The target was a DUF1499 domain-containing protein from Crateriforma, possibly a single domain of it. The binding site combined a face of several strands, rich in charged and polar side chains, with neighbouring loops and a hydrophobic helix near the N-terminus.

The binder was a 123-residue nanobody, numbered sequentially rather than by an antibody scheme. All structures and binding effects described here were computed, not measured in a laboratory.

Target sequence: MLDNWIKGLTQNYARYDAESKDHDLRPVAMALSVDAMRQRLESWTQLQSHWSVIGHEGRDGRCHLHLTRKTQLFGFVDDINVEIVPDANGCLVHAESQSRVGKGDFGQNKRNLKELRHGIMG

Starting binder: QVQLQESGGGLVQAGSSLRLACAATGSSLINYVMGWYRQAPGKQRGMVAIIIIGGNAVYADSVKGRFTISRDNAKNTVYLQMNSLKPEDTATYYCHAALSLLALRSGNPFDYWGQGTQVTVSS

Initially, the binder's CDR2 loop lay against target Trp5 and Leu9, while CDR3 stretched across the strands. Each step was compared with the reference, the best design up to then.

## Step 1: positions 31 and 99

According to the prediction, Asn31Met + Leu99Tyr made the binder worse at holding the target. Asn31 in CDR1 had rested on target His66, and Leu99 in CDR3 on target His64. Both replacements were larger and may have crowded the histidines, but no reliable pose emerged to show this.

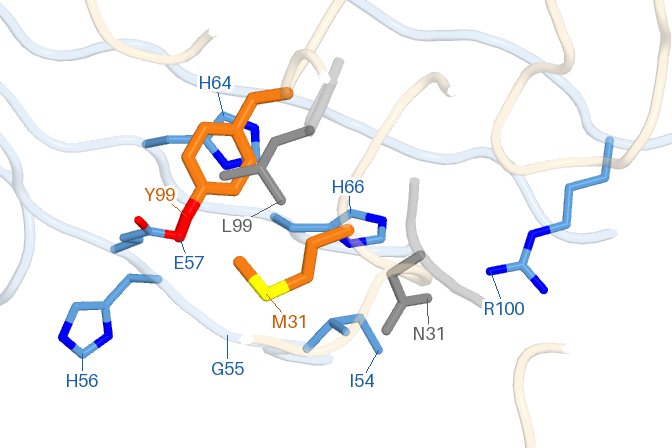
Asn31Met + Leu99Tyr near target His64 and His66, with old side chains gray, new ones orange and target residues blue. Dashes in these pictures mark polar contacts in a single prediction; the description keeps to bonds found in a majority of the models.

## Step 2: positions 100 and 109

After Ser100Leu + Pro109Arg, the predicted affinity was much lower. In CDR3, Ser100 had touched target Asn81, while Pro109 lay against target Arg59 and Arg62, its backbone hydrogen-bonded to Arg59. The new pose was uncertain, but an arginine there would plausibly have been repelled by those two positive charges.

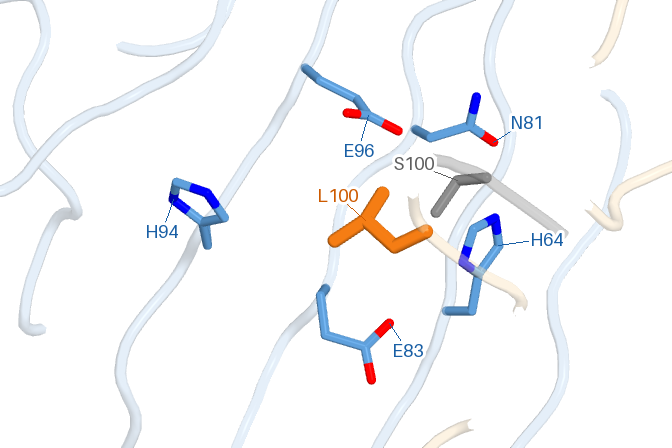
Ser100Leu near target Asn81, Glu83 and Glu96.

## Step 3: positions 100 and 110

The computed outcome of Ser100Ala + Phe110Trp was a loss of engagement. Phe110 in CDR3 had nestled among target Glu57 to Arg59 and Arg62 to His64. Tryptophan may have been too large for that space, while alanine removed the hydroxyl beside target Asn81. Without a dependable pose, neither explanation could be checked.

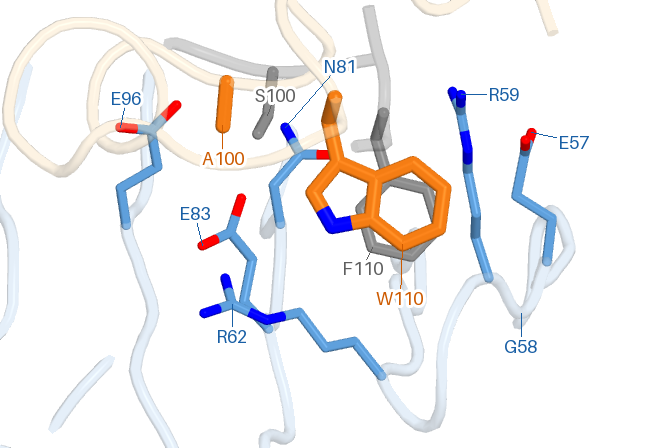
Ser100Ala + Phe110Trp near target Arg59, Arg62 and Asn81.

## Step 4: positions 50 and 110

With Ile50Pro + Phe110Tyr, interaction was predicted to be strongly disfavoured. Ile50 in CDR2 had contacted target Trp5, and proline could have distorted the binder's backbone there. Tyrosine added a hydroxyl to the closely surrounded ring at 110. The model could not place this variant with confidence.

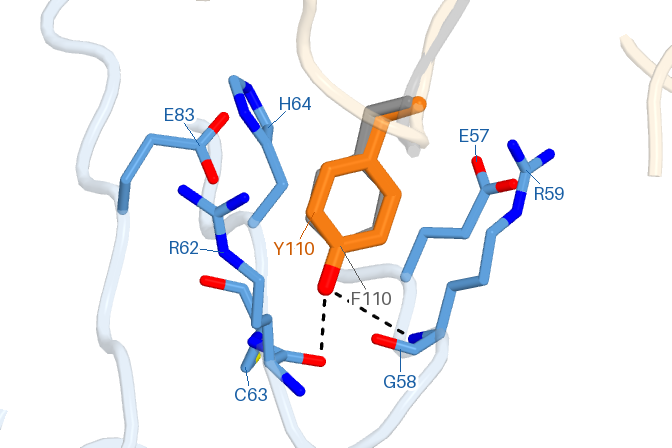
Phe110Tyr among target Glu57, Arg59, Arg62 and His64.

## Step 5: positions 100 and 102

When Ser100Phe + Leu102Phe went into the binder, predicted affinity fell sharply. Leu102 in CDR3 had lain on target His94, Ala95 and Glu96, with a backbone hydrogen bond to Glu96. Two added rings may have pushed the loop off the strands, although the pose was too uncertain to tell.

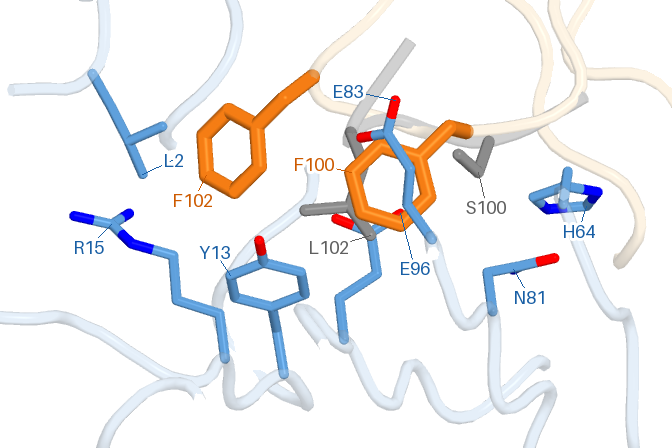
Ser100Phe + Leu102Phe near target Tyr13, Asn81 and Glu96.

## Step 6: positions 31 and 32

Asn31Ser + Tyr32Leu was, by prediction, a large improvement. Binder residue 31 moved from target His66 to Asp79. Tyr32 had only grazed target Glu57, and leucine made no lasting contact. Binder Ile30 now reached target Arg100, and binder Ile52 and Asn56 reached Trp5, although some other contacts were lost.

Smaller CDR1 side chains perhaps let the binder settle better, but neither edit was tested alone. Both were carried into the new reference.

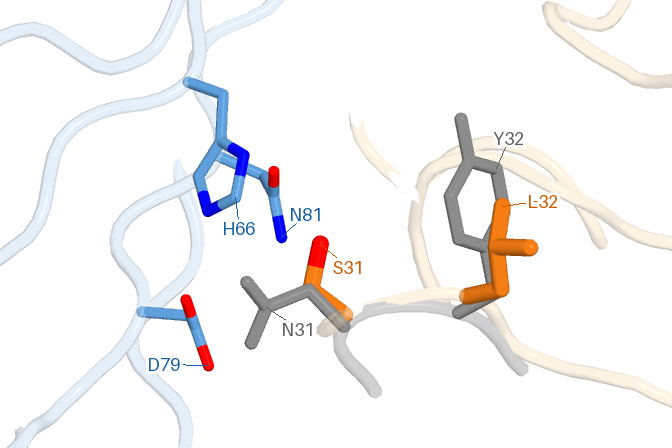
Asn31Ser + Tyr32Leu near target His66, Asp79 and Asn81, with the old binder laid onto the new pose.

## Step 7: positions 100 and 110

The model rated Ser100Asn + Phe110His far worse at holding the target. Asn100 left target Asn81 for His64 and Glu96. His110 hydrogen-bonded to target Glu83 but, of phenylalanine's broad packing, kept only His64. One polar bond seemed a poor exchange for a well-filled space.

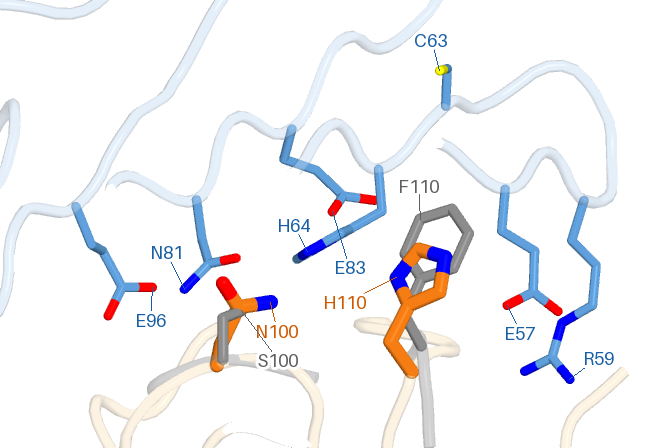
Ser100Asn + Phe110His near target His64, Glu83 and Glu96.

## Step 8: positions 58 and 100

After Val58Thr + Ser100Lys, the modelled affinity was much lower. Val58 in CDR2 had touched target Trp5, where threonine would be less hydrophobic, and lysine was far longer than the serine beside target Asn81. No trustworthy pose was available to distinguish these effects.

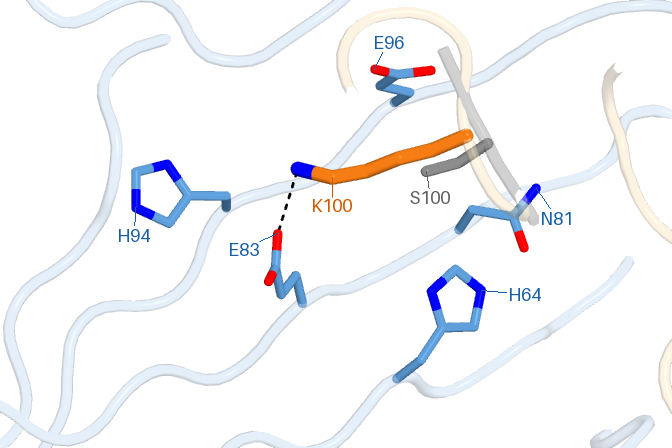
Ser100Lys near target Asn81, Glu83 and Glu96.

## Step 9: positions 56 and 100

The predicted outcome of Asn56Leu + Ser100Lys was a large loss. In CDR2, Leu56 kept contact with target Leu9 but could not make asparagine's hydrogen bond to Trp5. Lys100 formed a salt bridge with target Glu83, yet the pose shifted and binder residues 30 and 31 lost their contacts. Complementary charge apparently did not offset the disruption.

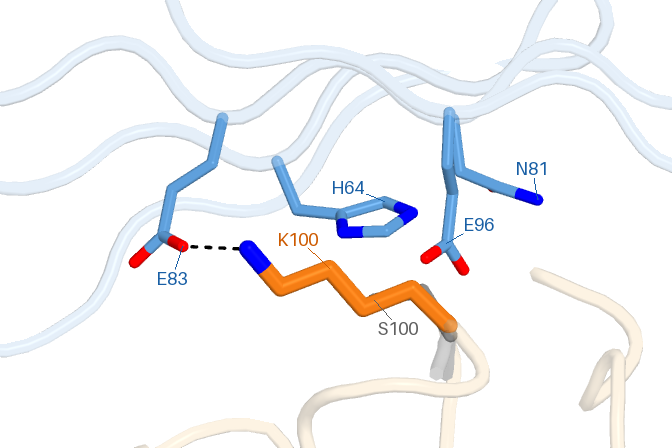
Ser100Lys beside target His64, Asn81, Glu83 and Glu96.

## Step 10: positions 101 and 112

With Leu101Tyr + Tyr112Phe, both in CDR3, the computed interaction was disfavoured. Leu101 had touched target Trp5 and Tyr13. Tyrosine instead met Leu9, Tyr13, Glu96 and Gln98, preserving the backbone bond to Glu96. Binder Phe112 leaned on target Arg59 but lacked the hydroxyl that had bonded to Glu57, a possible cause of the decline.

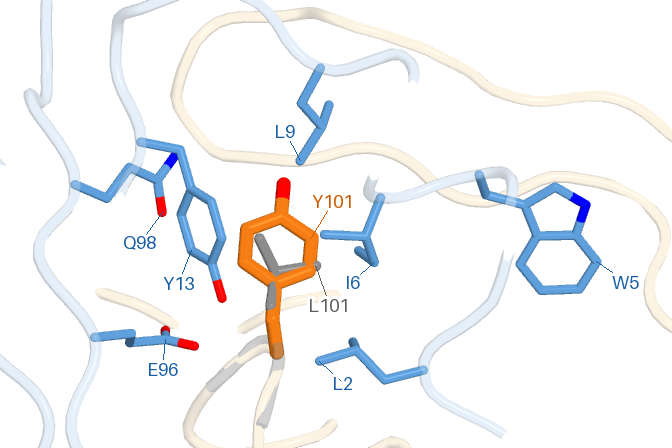
Leu101Tyr among target Leu9, Tyr13, Glu96 and Gln98.

## Step 11: positions 54 and 102

When Gly54Ser + Leu102Asp was introduced, expected affinity fell. Serine in CDR2 made fuller contact with target Arg100 than glycine had. Asp102 retained the backbone bond to target Glu96, but lost leucine's packing and sat close to the similarly charged Glu83. Repulsion probably contributed.

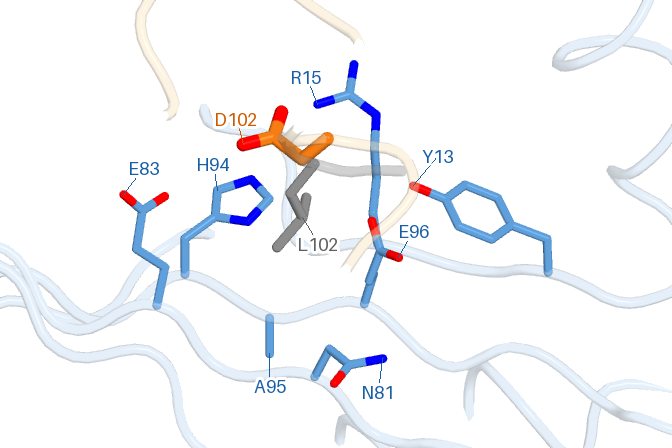
Leu102Asp near target Glu83, His94 and Glu96.

## Step 12: positions 30 and 31

Ile30Val + Ser31Asp was a major predicted setback. The shorter valine no longer reached target Arg100. Asp31 formed a salt bridge with that arginine, but also lay near target Asp79, which serine had touched without any charge conflict. Binder Ile52 and Asn56 lost their hold on target Trp5 as well.

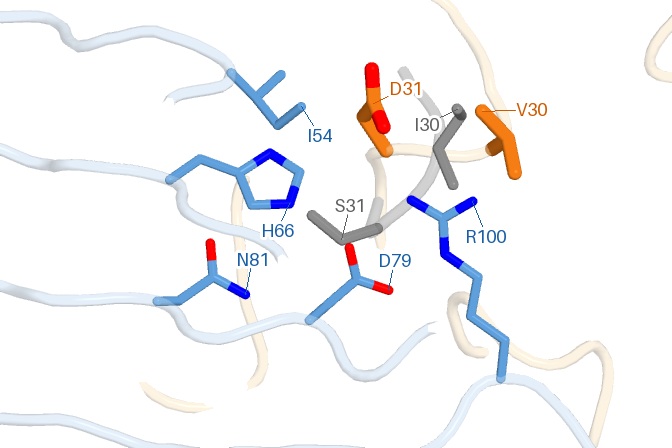
Ile30Val + Ser31Asp near target Asp79 and Arg100.

## Step 13: positions 31 and 101

According to the prediction, Ser31Pro + Leu101Phe made the binder better at holding the target. Proline gave up the contact with target Asp79. Phe101 left target Trp5 and fitted against Ile6, Leu9, Thr10 and Tyr13, keeping the backbone bond to Glu96. The pose shifted: binder Gln1 and Val2 reached target Glu57, and binder Ser28 bonded to the backbone of target Ile54.

A nonpolar ring plausibly suited this hydrophobic patch, while proline may have stiffened CDR1. Their contributions could not be separated, and both joined the reference.

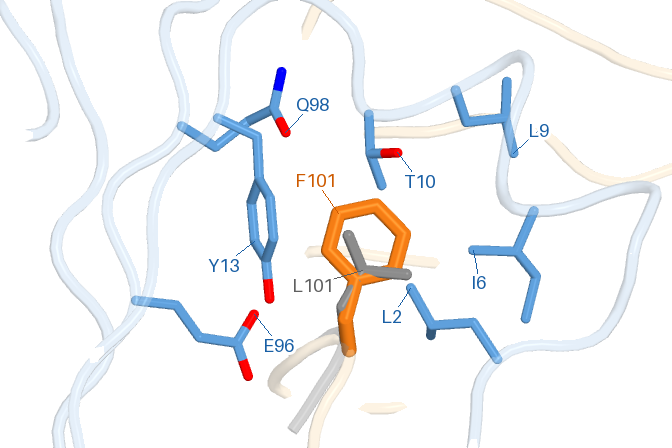
Leu101Phe against target Ile6, Leu9, Thr10 and Tyr13.

## Step 14: positions 29 and 108

After Leu29His + Asn108Lys, the computed affinity was much lower. Leu29 in CDR1 had covered target Gly55, His56 and Glu57, and histidine lost Glu57. In CDR3, Asn108 had hydrogen-bonded to target Glu83, whereas lysine scarcely reached it, perhaps discouraged by nearby target Arg62.

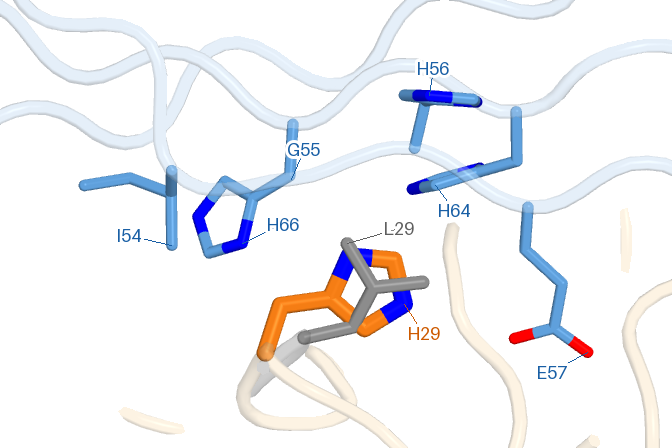
Leu29His beside target Gly55, His56 and Glu57.

## Step 15: positions 27 and 110

The modelled outcome of Ser27Tyr + Phe110Arg was a large loss. Residue 27 in CDR1 merely brushed target Glu57 in either form. Arg110 gained a salt bridge to target Glu83, but approached the positive Arg62 and surrendered most of phenylalanine's packing, the likelier source of harm.

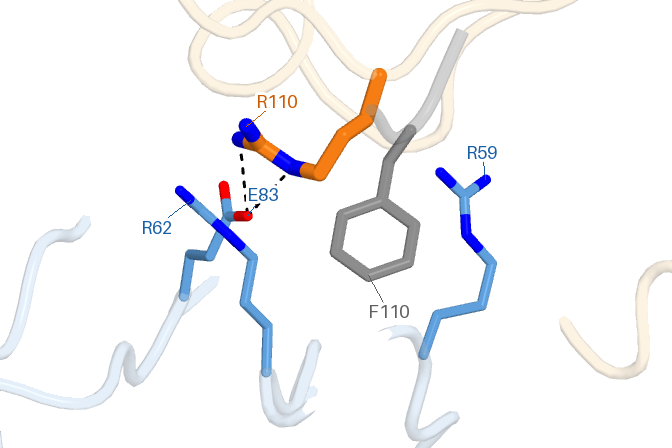
Phe110Arg near target Arg59, Arg62 and Glu83, with the old binder laid onto the new pose.

## Step 16: positions 27 and 112

With Ser27Leu + Tyr112Asn, interaction was predicted to be disfavoured. Leu27 found no stable partner. Asn112, probably too short, lost both tyrosine's hydrogen bond to target Glu57 and its packing on Arg59. Binder Gln1, Val2 and Ser28 also lost their recently gained contacts.

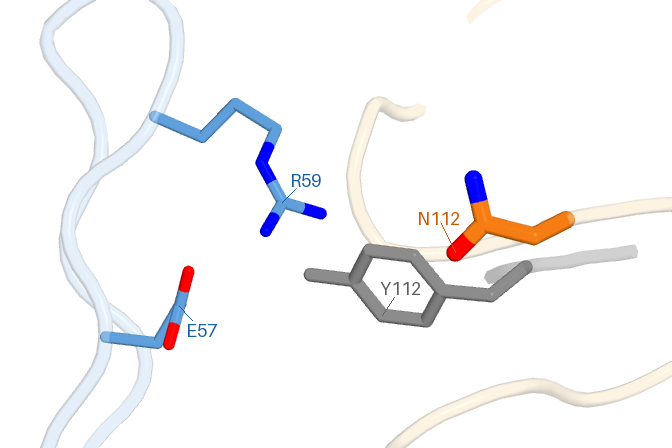
Tyr112Asn near target Glu57 and Arg59.

## Step 17: positions 29 and 112

When Leu29Arg + Tyr112Ser went into the binder, predicted affinity fell steeply. Arg29 formed a salt bridge with target Glu57 but kept leucine's packing only at Gly55. Ser112 held neither of tyrosine's partners. Once more, a new charge pair seemed unable to compensate for lost packing.

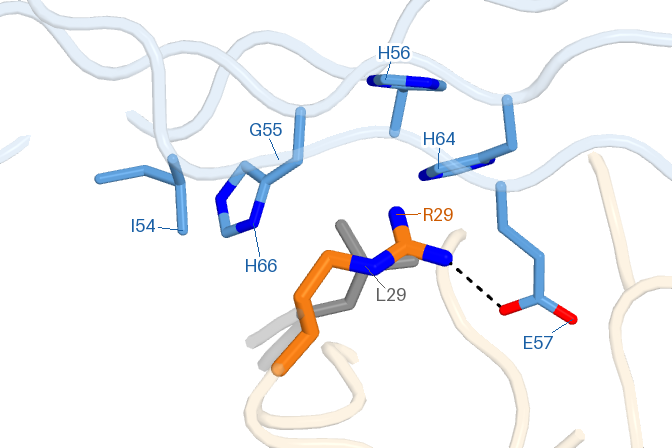
Leu29Arg beside target Gly55, His56 and Glu57.

## The best design and what the target wanted

The best design came from step 13 and differed from the start by Asn31Pro + Tyr32Leu + Leu101Phe. It was predicted to bind far better, with a confidently modelled interface.

Final binder: QVQLQESGGGLVQAGSSLRLACAATGSSLIPLVMGWYRQAPGKQRGMVAIIIIGGNAVYADSVKGRFTISRDNAKNTVYLQMNSLKPEDTATYYCHAALSFLALRSGNPFDYWGQGTQVTVSS

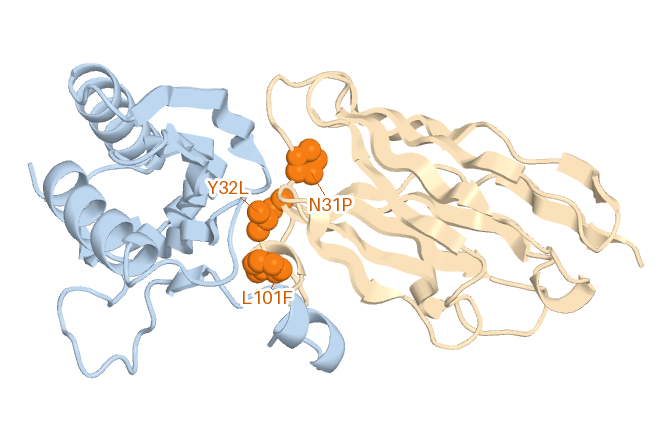
The final complex, with the target pale blue, the binder pale orange and side chains differing from the start as orange spheres.

The predictions favoured hydrophobic cover for the target's helix, supplied by binder Met47, Ile50, Ile52, Val58, Phe101 and Leu104. On the strands, they favoured a small serine at binder position 100 and leucine at 102, with the backbones of 101 and 102 bonded to target Glu96.

Around target Glu57 to His64, they favoured binder Pro109, the nonpolar ring of Phe110, and Tyr112, which offered both a ring and a hydroxyl. Binder Asn108 supplied a neutral partner for target Glu83. In CDR1, the preferred designs had leucine at 29 and 32 and a compact, uncharged residue at 31.

Because edits came in pairs, these preferences remained inferences. The predictions argued against replacing binder residues 100, 110 or 112, placing charges beside like charges, and trading close packing for a salt bridge.